A binder for this site on the thiamine-binding protein domain-containing protein has to cover exposed nonpolar side chains on a β-sheet while accommodating the charged groups and loop backbone around them. The starting design is an 85-residue minibinder with three helices.

Target sequence: MAIMEISVIPLGTGSTSLGRYVADIEKYLSEKNIPHKLTDMGTIIEGDVEELLKIAREVHEIPFKAGAKRVYTAIKIDDRRDKEVHLGDKVEHVKKHLNEAFT

Starting binder sequence: SEFRQWIASHVDALGQADALATTPRDERRLDRLRDKFIAQHDAMNNWYTATGNGNDPAMRQYHLRKGAAVLAEVRGFLAELRARQ

Predicted complex (target, then binder):
Amino acid sequence: MAIMEISVIPLGTGSTSLGRYVADIEKYLSEKNIPHKLTDMGTIIEGDVEELLKIAREVHEIPFKAGAKRVYTAIKIDDRRDKEVHLGDKVEHVKKHLNEAFT
Amino acid sequence: SEFRQWIASHVDALGQADALATTPRDERRLDRLRDKFIAQHDAMNNWYTATGNGNDPAMRQYHLRKGAAVLAEVRGFLAELRARQ
Repeated sequence: MAIMEISVIPLGTGSTSLGRYVADIEKYLSEKNIPHKLTDMGTIIEGDVEELLKIAREVHEIPFKAGAKRVYTAIKIDDRRDKEVHLGDKVEHVKKHLNEAFT
Repeated sequence: SEFRQWIASHVDALGQADALATTPRDERRLDRLRDKFIAQHDAMNNWYTATGNGNDPAMRQYHLRKGAAVLAEVRGFLAELRARQ
């Protein structure tokens, strides 16, 4: 089970505001029932690595579908397979390690 | 948050500048400004991840101050483009 931090930022649109593309990505994640949390610098998503990479490709495309001509996407994946944990436990432990004190 | 607002302000300003930049010189300058944004975003993100959500107030202000300078360059360029319309 892995944790992905992803930031998707359009760099070549005529008029996209932060609220629009963030809202479109949030809508995609919510409609697919993908567990996720917004951070100050991106979005944290949990799942196996194959699923995470599919999600990354899909959310990377969202600004292009909205008219962006260039998208910068930063991805960090922490894939822990040396310890068997439940999904909730893994997310909480890795989240604390990656971005402790998230309030 | 201040970081999300910094990102949003860049997306807005860069998007508007992209729509107005029509010469090769303007396009090269826009690309340089995009590279500066990417470099600053990477620095902020790596620091934020490494420090557990930015618990160092001095370093947080340092990164926000560096970010504000980058944003001011983009906004200055946008103002130049608008003045030529």

All structures and binding effects described here are computed predictions, and none is an experimental measurement.

Step 1 applies F3H+D31L+N55L to the starting design, which serves as the working design until a variant outperforms it. Binder Phe3 rests on target Asp40 and Met41, binder Asp31 forms a salt bridge with target Arg70, and binder Asn55 lies in a loop with no steady partner. Predicted affinity falls sharply. The variant cannot be placed reliably on the target, so its contacts are unknown and no single substitution can be blamed.

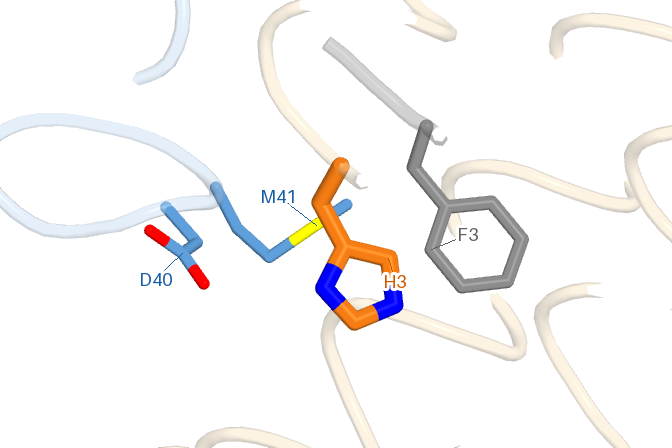
F3H beside target Asp40 and Met41, with the old side chain in gray, the new one in orange and target residues in blue. These views use one predicted model apiece and draw its polar contacts as dashes; a bond that most other predictions lack is treated as absent in the text.

Step 2 makes A8Y in helix 1, where the alanine touches target Leu18. Predicted affinity is essentially unchanged, and alanine stays. The tyrosine lies against target Val22 instead, apparently trading one nonpolar contact for another of similar value.

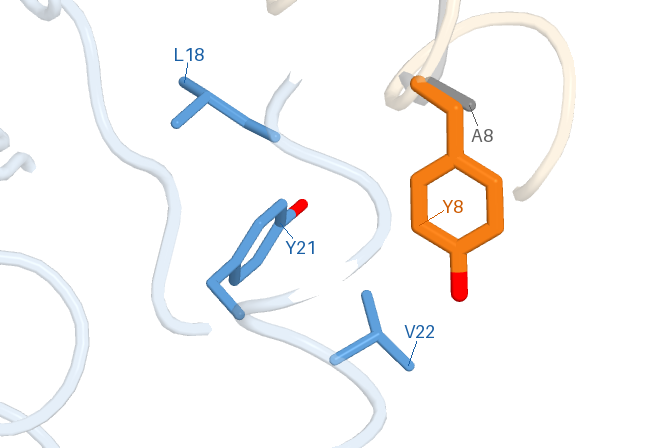
A8Y with target Leu18, Tyr21 and Val22.

Step 3, N55K, replaces the loop asparagine that has no lasting contact with the target. The predicted effect is neutral, and the substitution is not kept. Lysine finds no partner either, which probably explains why the added charge matters so little.

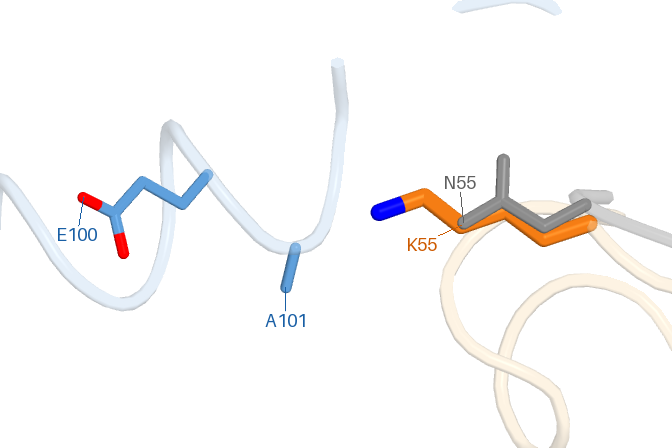
N55K with target Glu100 and Ala101.

Step 4 combines N46H+Y48A+R60H. Binder Asn46 hydrogen-bonds to target Lys76, binder Tyr48 covers target Asp40 and Met41 and hydrogen-bonds to the former, and binder Arg60 pairs with the same aspartate. The modelled interface is about as good as before, and the working design stands. All three contacts fade or vanish, while binder Asn45 gains a hydrogen bond to target Lys76. The original interactions may be dispensable, or partly compensated.

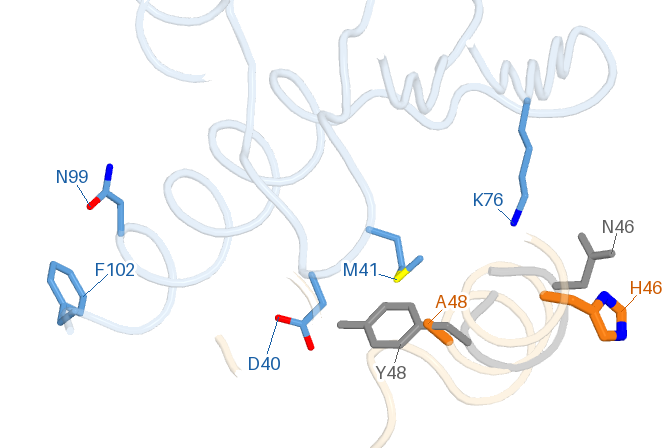
Y48A and N46H with target Asp40, Met41, Lys76, Asn99 and Phe102.

Step 5 tests R34H in helix 2. The arginine lies on target Leu11 and hydrogen-bonds to its backbone, but also sits against the like-charged target Arg70. No real change in affinity is expected, so arginine remains. Histidine touches both residues and hydrogen-bonds to target Arg70; relief of repulsion may offset the lost backbone bond.

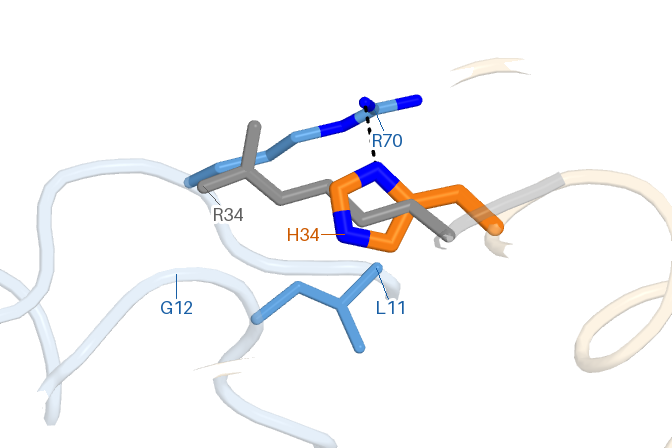
R34H with target Leu11, Gly12 and Arg70.

Step 6 introduces V11M+H41L+N45R. Binder Val11 touches target Pro10 and Tyr21, binder His41 sits among target Ile9, Met41 and Tyr72, and binder Asn45 meets target Met41 and Lys76. The set is predicted to weaken binding and is dropped. The methionine reaches target Ile9, Pro10 and Leu18, the leucine loses target Met41, and the arginine pairs with target Glu5 while approaching Lys76. Thinner coverage of the sheet and charge repulsion could both contribute.

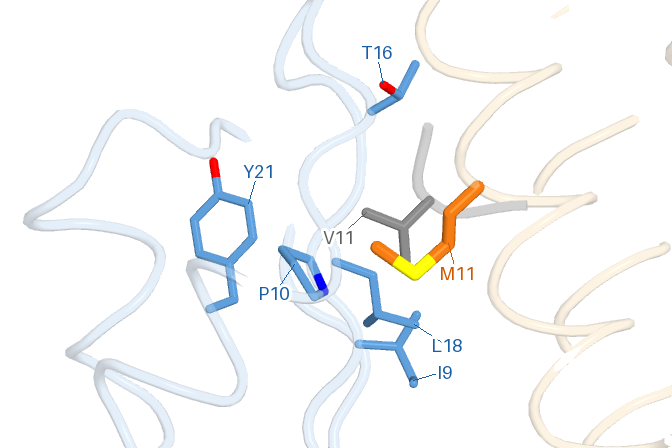
V11M with target Ile9, Pro10, Thr16, Leu18 and Tyr21.

Step 7 is V11F+Q16V+N53E. The valine contacts target Pro10 and Tyr21, while the glutamine and asparagine only graze target Gly14 and Asn99, respectively. The modelled interface deteriorates, and nothing is retained. The phenylalanine adds target Thr13, Ser17 and Leu18, and the glutamate pairs with target Lys37, but binder Arg4 and Arg34 each lose a hydrogen bond to target backbone. As in step 6, extra bulk at binder position 11 may shift helix 1.

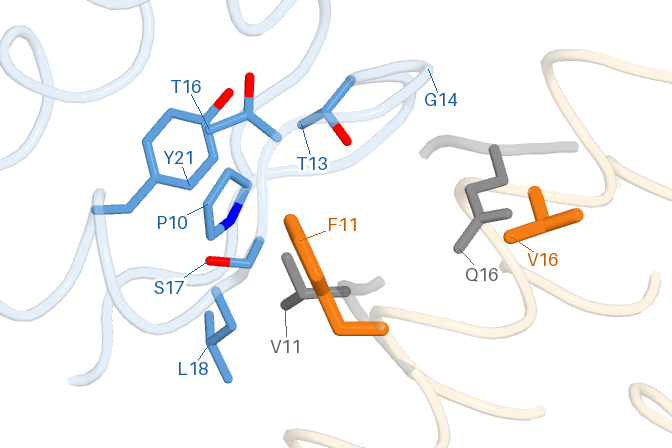
V11F and Q16V with target Pro10, Thr13, Gly14, Ser17, Leu18 and Tyr21.

Step 8 makes H10F at a helix 1 position with no consistent target contact. Predicted affinity rises, and the substitution enters the working design. The phenylalanine settles against target Leu11, which binder Leu14 now touches too. A nonpolar ring probably shields this leucine from water better than the more polar histidine does.

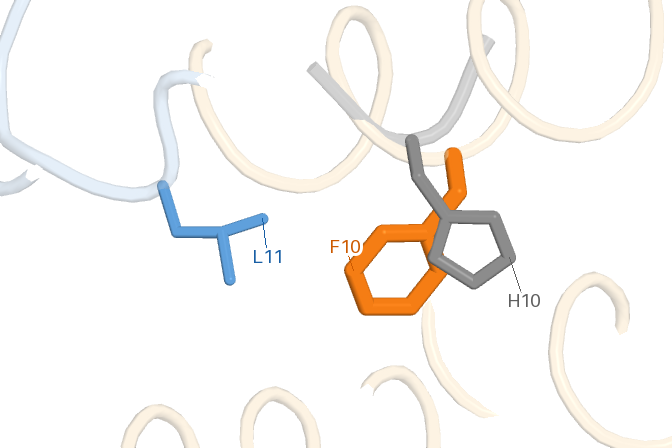
H10F with target Leu11.

Step 9, D31Y, replaces the helix 2 aspartate that pairs with target Arg70. The predicted effect is negative, so aspartate stays. Tyrosine hardly reaches the arginine. The cost may come from losing the charge pair, from adding a bulky side chain with little to rest on, or from both.

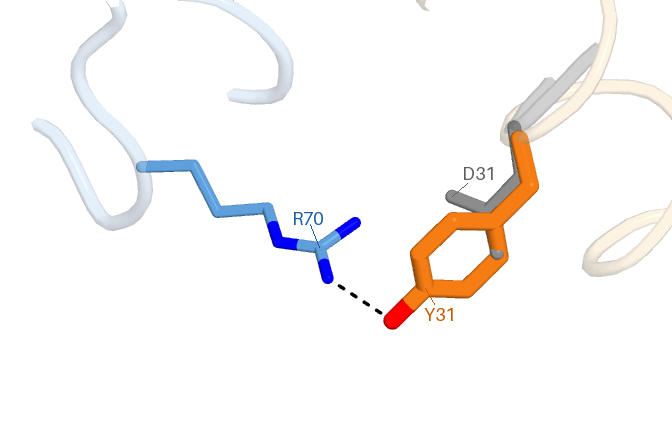
D31Y with target Arg70.

Step 10 tries L14D in helix 1, where the leucine now leans on target Leu11. The substitution is expected to enhance affinity and is carried forward. Aspartate keeps that contact and hydrogen-bonds to the backbone of target Gly12. Binder Asp18 and Asp35 also gain salt bridges to target Lys69 and Arg70, respectively, although some packing is lost elsewhere. A polar anchor on the target loop seems to be worth more here than nonpolar surface alone.

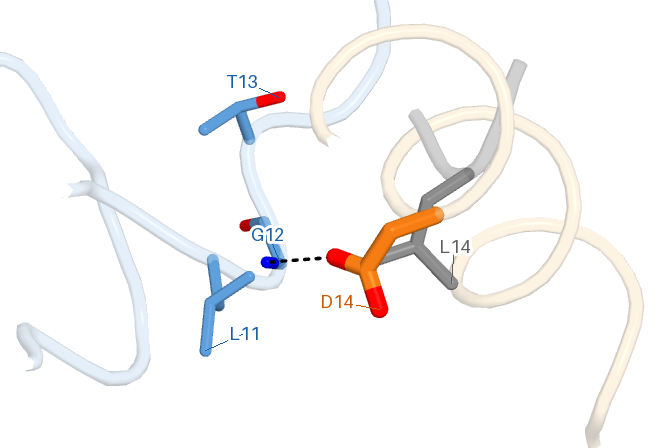
L14D with target Leu11, Gly12 and Thr13.

Step 11 makes A50Q in helix 2, at an alanine with no regular partner on the target. Predicted affinity holds level, and the working design is unchanged. Glutamine also stays out of contact, the likely reason for the flat result, although nearby binder Tyr48 picks up a hydrogen bond to target Asp40.

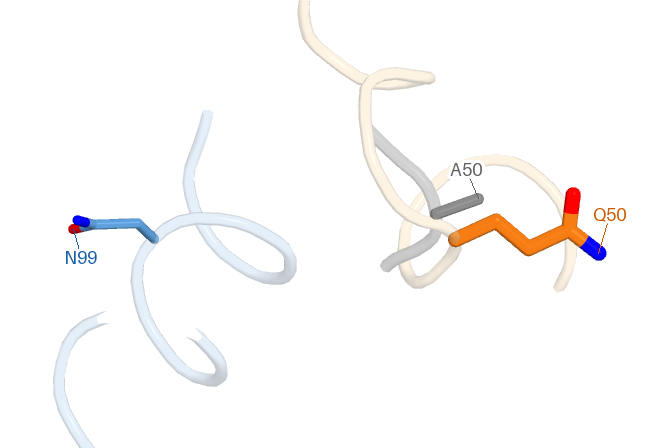
A50Q with target Asn99.

Step 12 combines D18Y+H41F+N53G. Binder Asp18 touches target Gly12 and pairs with target Lys69, binder His41 lies on target Ile9, Met41 and Tyr72, and binder Asn53 has no stable contact. The combination is predicted to strengthen binding, and all three substitutions join the working design. The tyrosine lies against target Gly12 and Lys69, the phenylalanine keeps the histidine's partners and adds target Ser7, and the glycine remains free. Fuller burial of the sheet's nonpolar patch is a plausible cause, but the individual contributions cannot be separated.

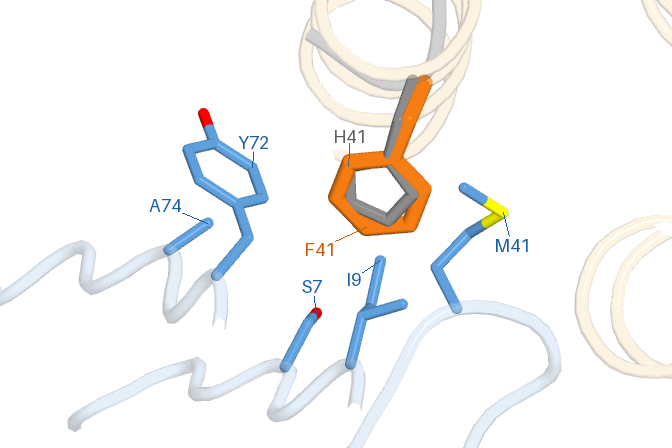
H41F with target Ser7, Ile9, Met41, Tyr72 and Ala74.

Step 13 applies A8G+D31G+I38T, at residues that contact target Leu18, Arg70 and Tyr72, respectively. The predicted effect is negligible, and the set is not adopted. Binder Gly8 only brushes the leucine, the salt bridge disappears, and the threonine still meets the tyrosine. Unless the other substitutions compensate, that salt bridge is not essential, which suggests that tyrosine's bulk matters in step 9.

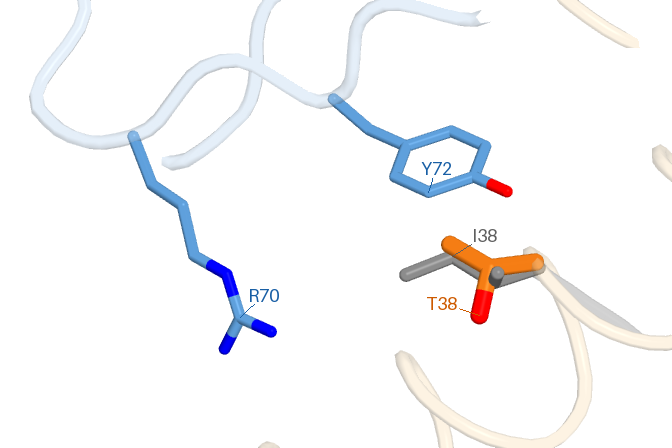
I38T with target Arg70 and Tyr72.

Step 14 is R4Q, near the start of helix 1, where the arginine hydrogen-bonds to the backbone of target Thr39 and rests on target Asp40. Affinity is expected to stay about the same, and arginine is retained. Glutamine reproduces both contacts, so hydrogen bonding appears more relevant here than positive charge.

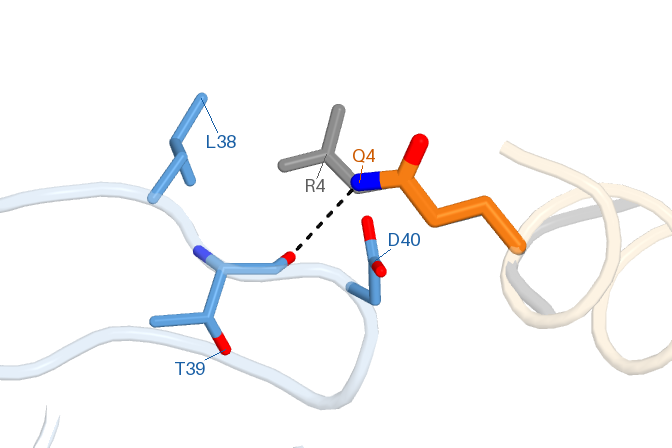
R4Q with target Leu38, Thr39 and Asp40.

Step 15 introduces F3H+F41Y+D42A. Binder Phe3 covers target Asp40 and Met41, binder Phe41 occupies the patch around target Ile9, and binder Asp42 hydrogen-bonds to target Tyr72. The modelled interface deteriorates badly, and the variant is discarded. The histidine keeps only target Met41, the new tyrosine hydrogen-bonds to target Ser7 and the Met41 backbone, and the alanine scarcely contacts target Tyr72. The new bonds may not repay the cost of burying a hydroxyl. F3H also features in the large predicted loss of step 1, though neither step isolates it.

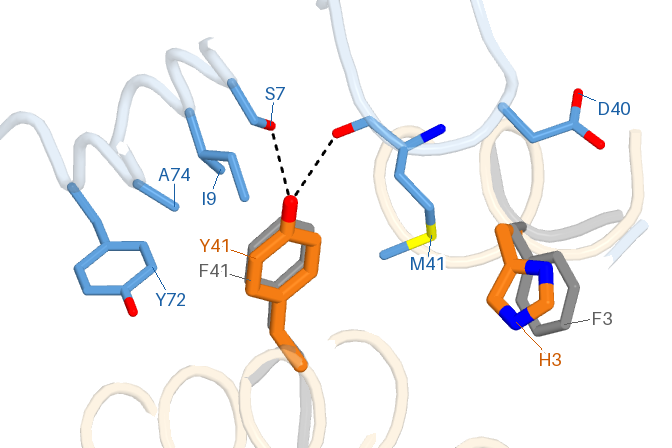
F41Y and F3H with target Ser7, Ile9, Asp40, Met41, Tyr72 and Ala74.

Step 16 makes G15L in helix 1, where the glycine lightly skims target Thr13 and Gly14. This is expected to reduce affinity, so glycine stays. Leucine presses on target Thr13, Gly14 and Ser15, and the added contact does not explain the loss. A large nonpolar group may crowd this polar loop or keep water from it.

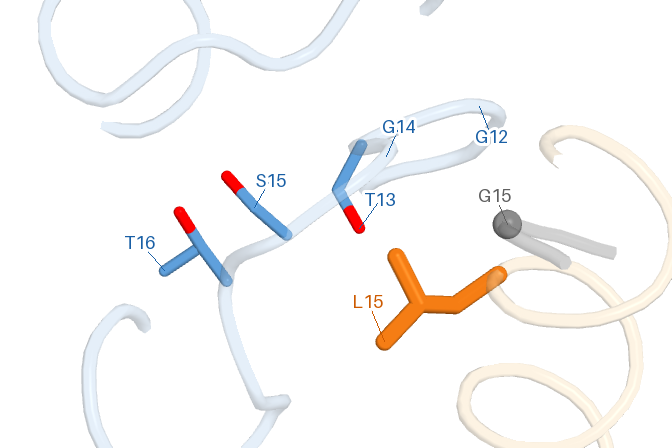
G15L with target Gly12, Thr13, Gly14, Ser15 and Thr16.

Step 17 tests Y18R+R34D+F41V. Binder Tyr18 lies on target Gly12 and Lys69, binder Arg34 on target Leu11, and binder Phe41 on target Ser7, Ile9, Met41 and Tyr72. Predicted affinity falls steeply, and the working design stands. The arginine loses target Lys69, the aspartate still touches target Leu11, and the valine reaches only target Ile9. Valine is probably too small to span the patch, though the two charge changes may share the responsibility.

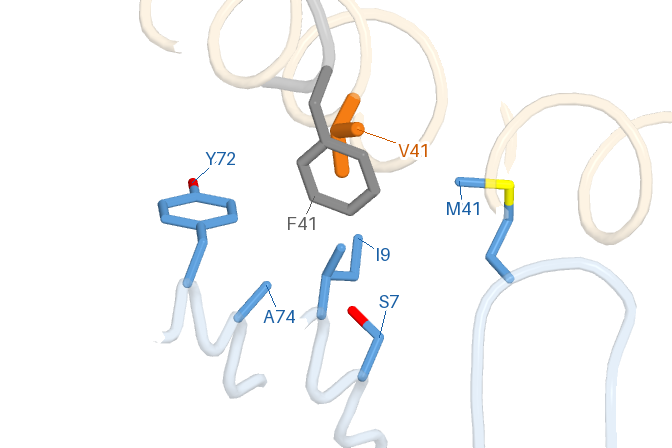
F41V with target Ser7, Ile9, Met41, Tyr72 and Ala74.

Step 18, T49S, alters a helix 2 threonine that both touches and hydrogen-bonds to target Glu5 and Lys76. Predicted binding barely moves, and threonine is kept. Serine preserves the bond to the glutamate and still contacts the lysine, which seems to be enough.

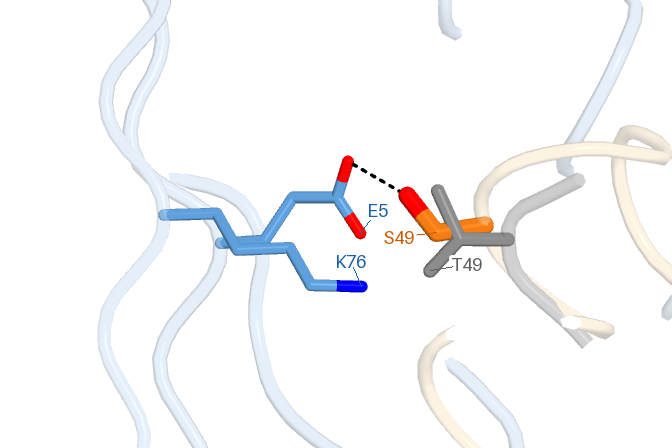
T49S with target Glu5 and Lys76.

The best design overall is the working design from step 12, which carries H10F+L14D+D18Y+H41F+N53G. It is predicted to bind far more strongly than the starting design, and its interface is modelled with confidence.

Final binder sequence: SEFRQWIASFVDADGQAYALATTPRDERRLDRLRDKFIAQFDAMNNWYTATGGGNDPAMRQYHLRKGAAVLAEVRGFLAELRARQ

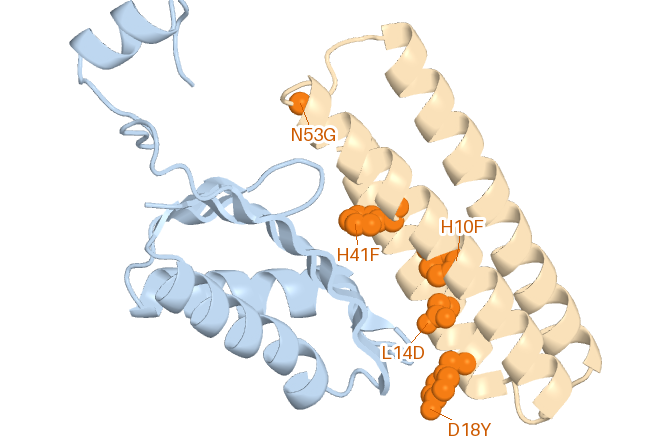
The whole final complex, with the target in pale blue, the binder in pale orange and side chains that differ from the start as orange spheres.

The predictions favor a binder that covers the target's nonpolar strand residues and offers a polar partner to the adjoining loop. The clearest evidence, from single substitutions, supports phenylalanine at binder position 10 against target Leu11, and aspartate at binder position 14 to accept a hydrogen bond from the backbone of target Gly12. Combined substitutions point less directly to three more aromatic residues: binder Phe41 across target Ile9, Met41 and Tyr72, binder Phe3 on target Asp40 and Met41, and binder Tyr18 along target Gly12 and Lys69.

The polar rim appears more forgiving. Binder position 4 accepts arginine or glutamine, position 34 arginine or histidine, and position 49 threonine or serine, while the substitutions tried alone at positions 50 and 55 make no predicted difference. The predictions argue against leucine in place of binder Gly15 and against a bulky residue at binder position 31. With less certainty, since these occur only in combinations, they also disfavor enlarging binder Val11, putting histidine at binder position 3, and using an aliphatic or hydroxyl-bearing side chain at binder position 41.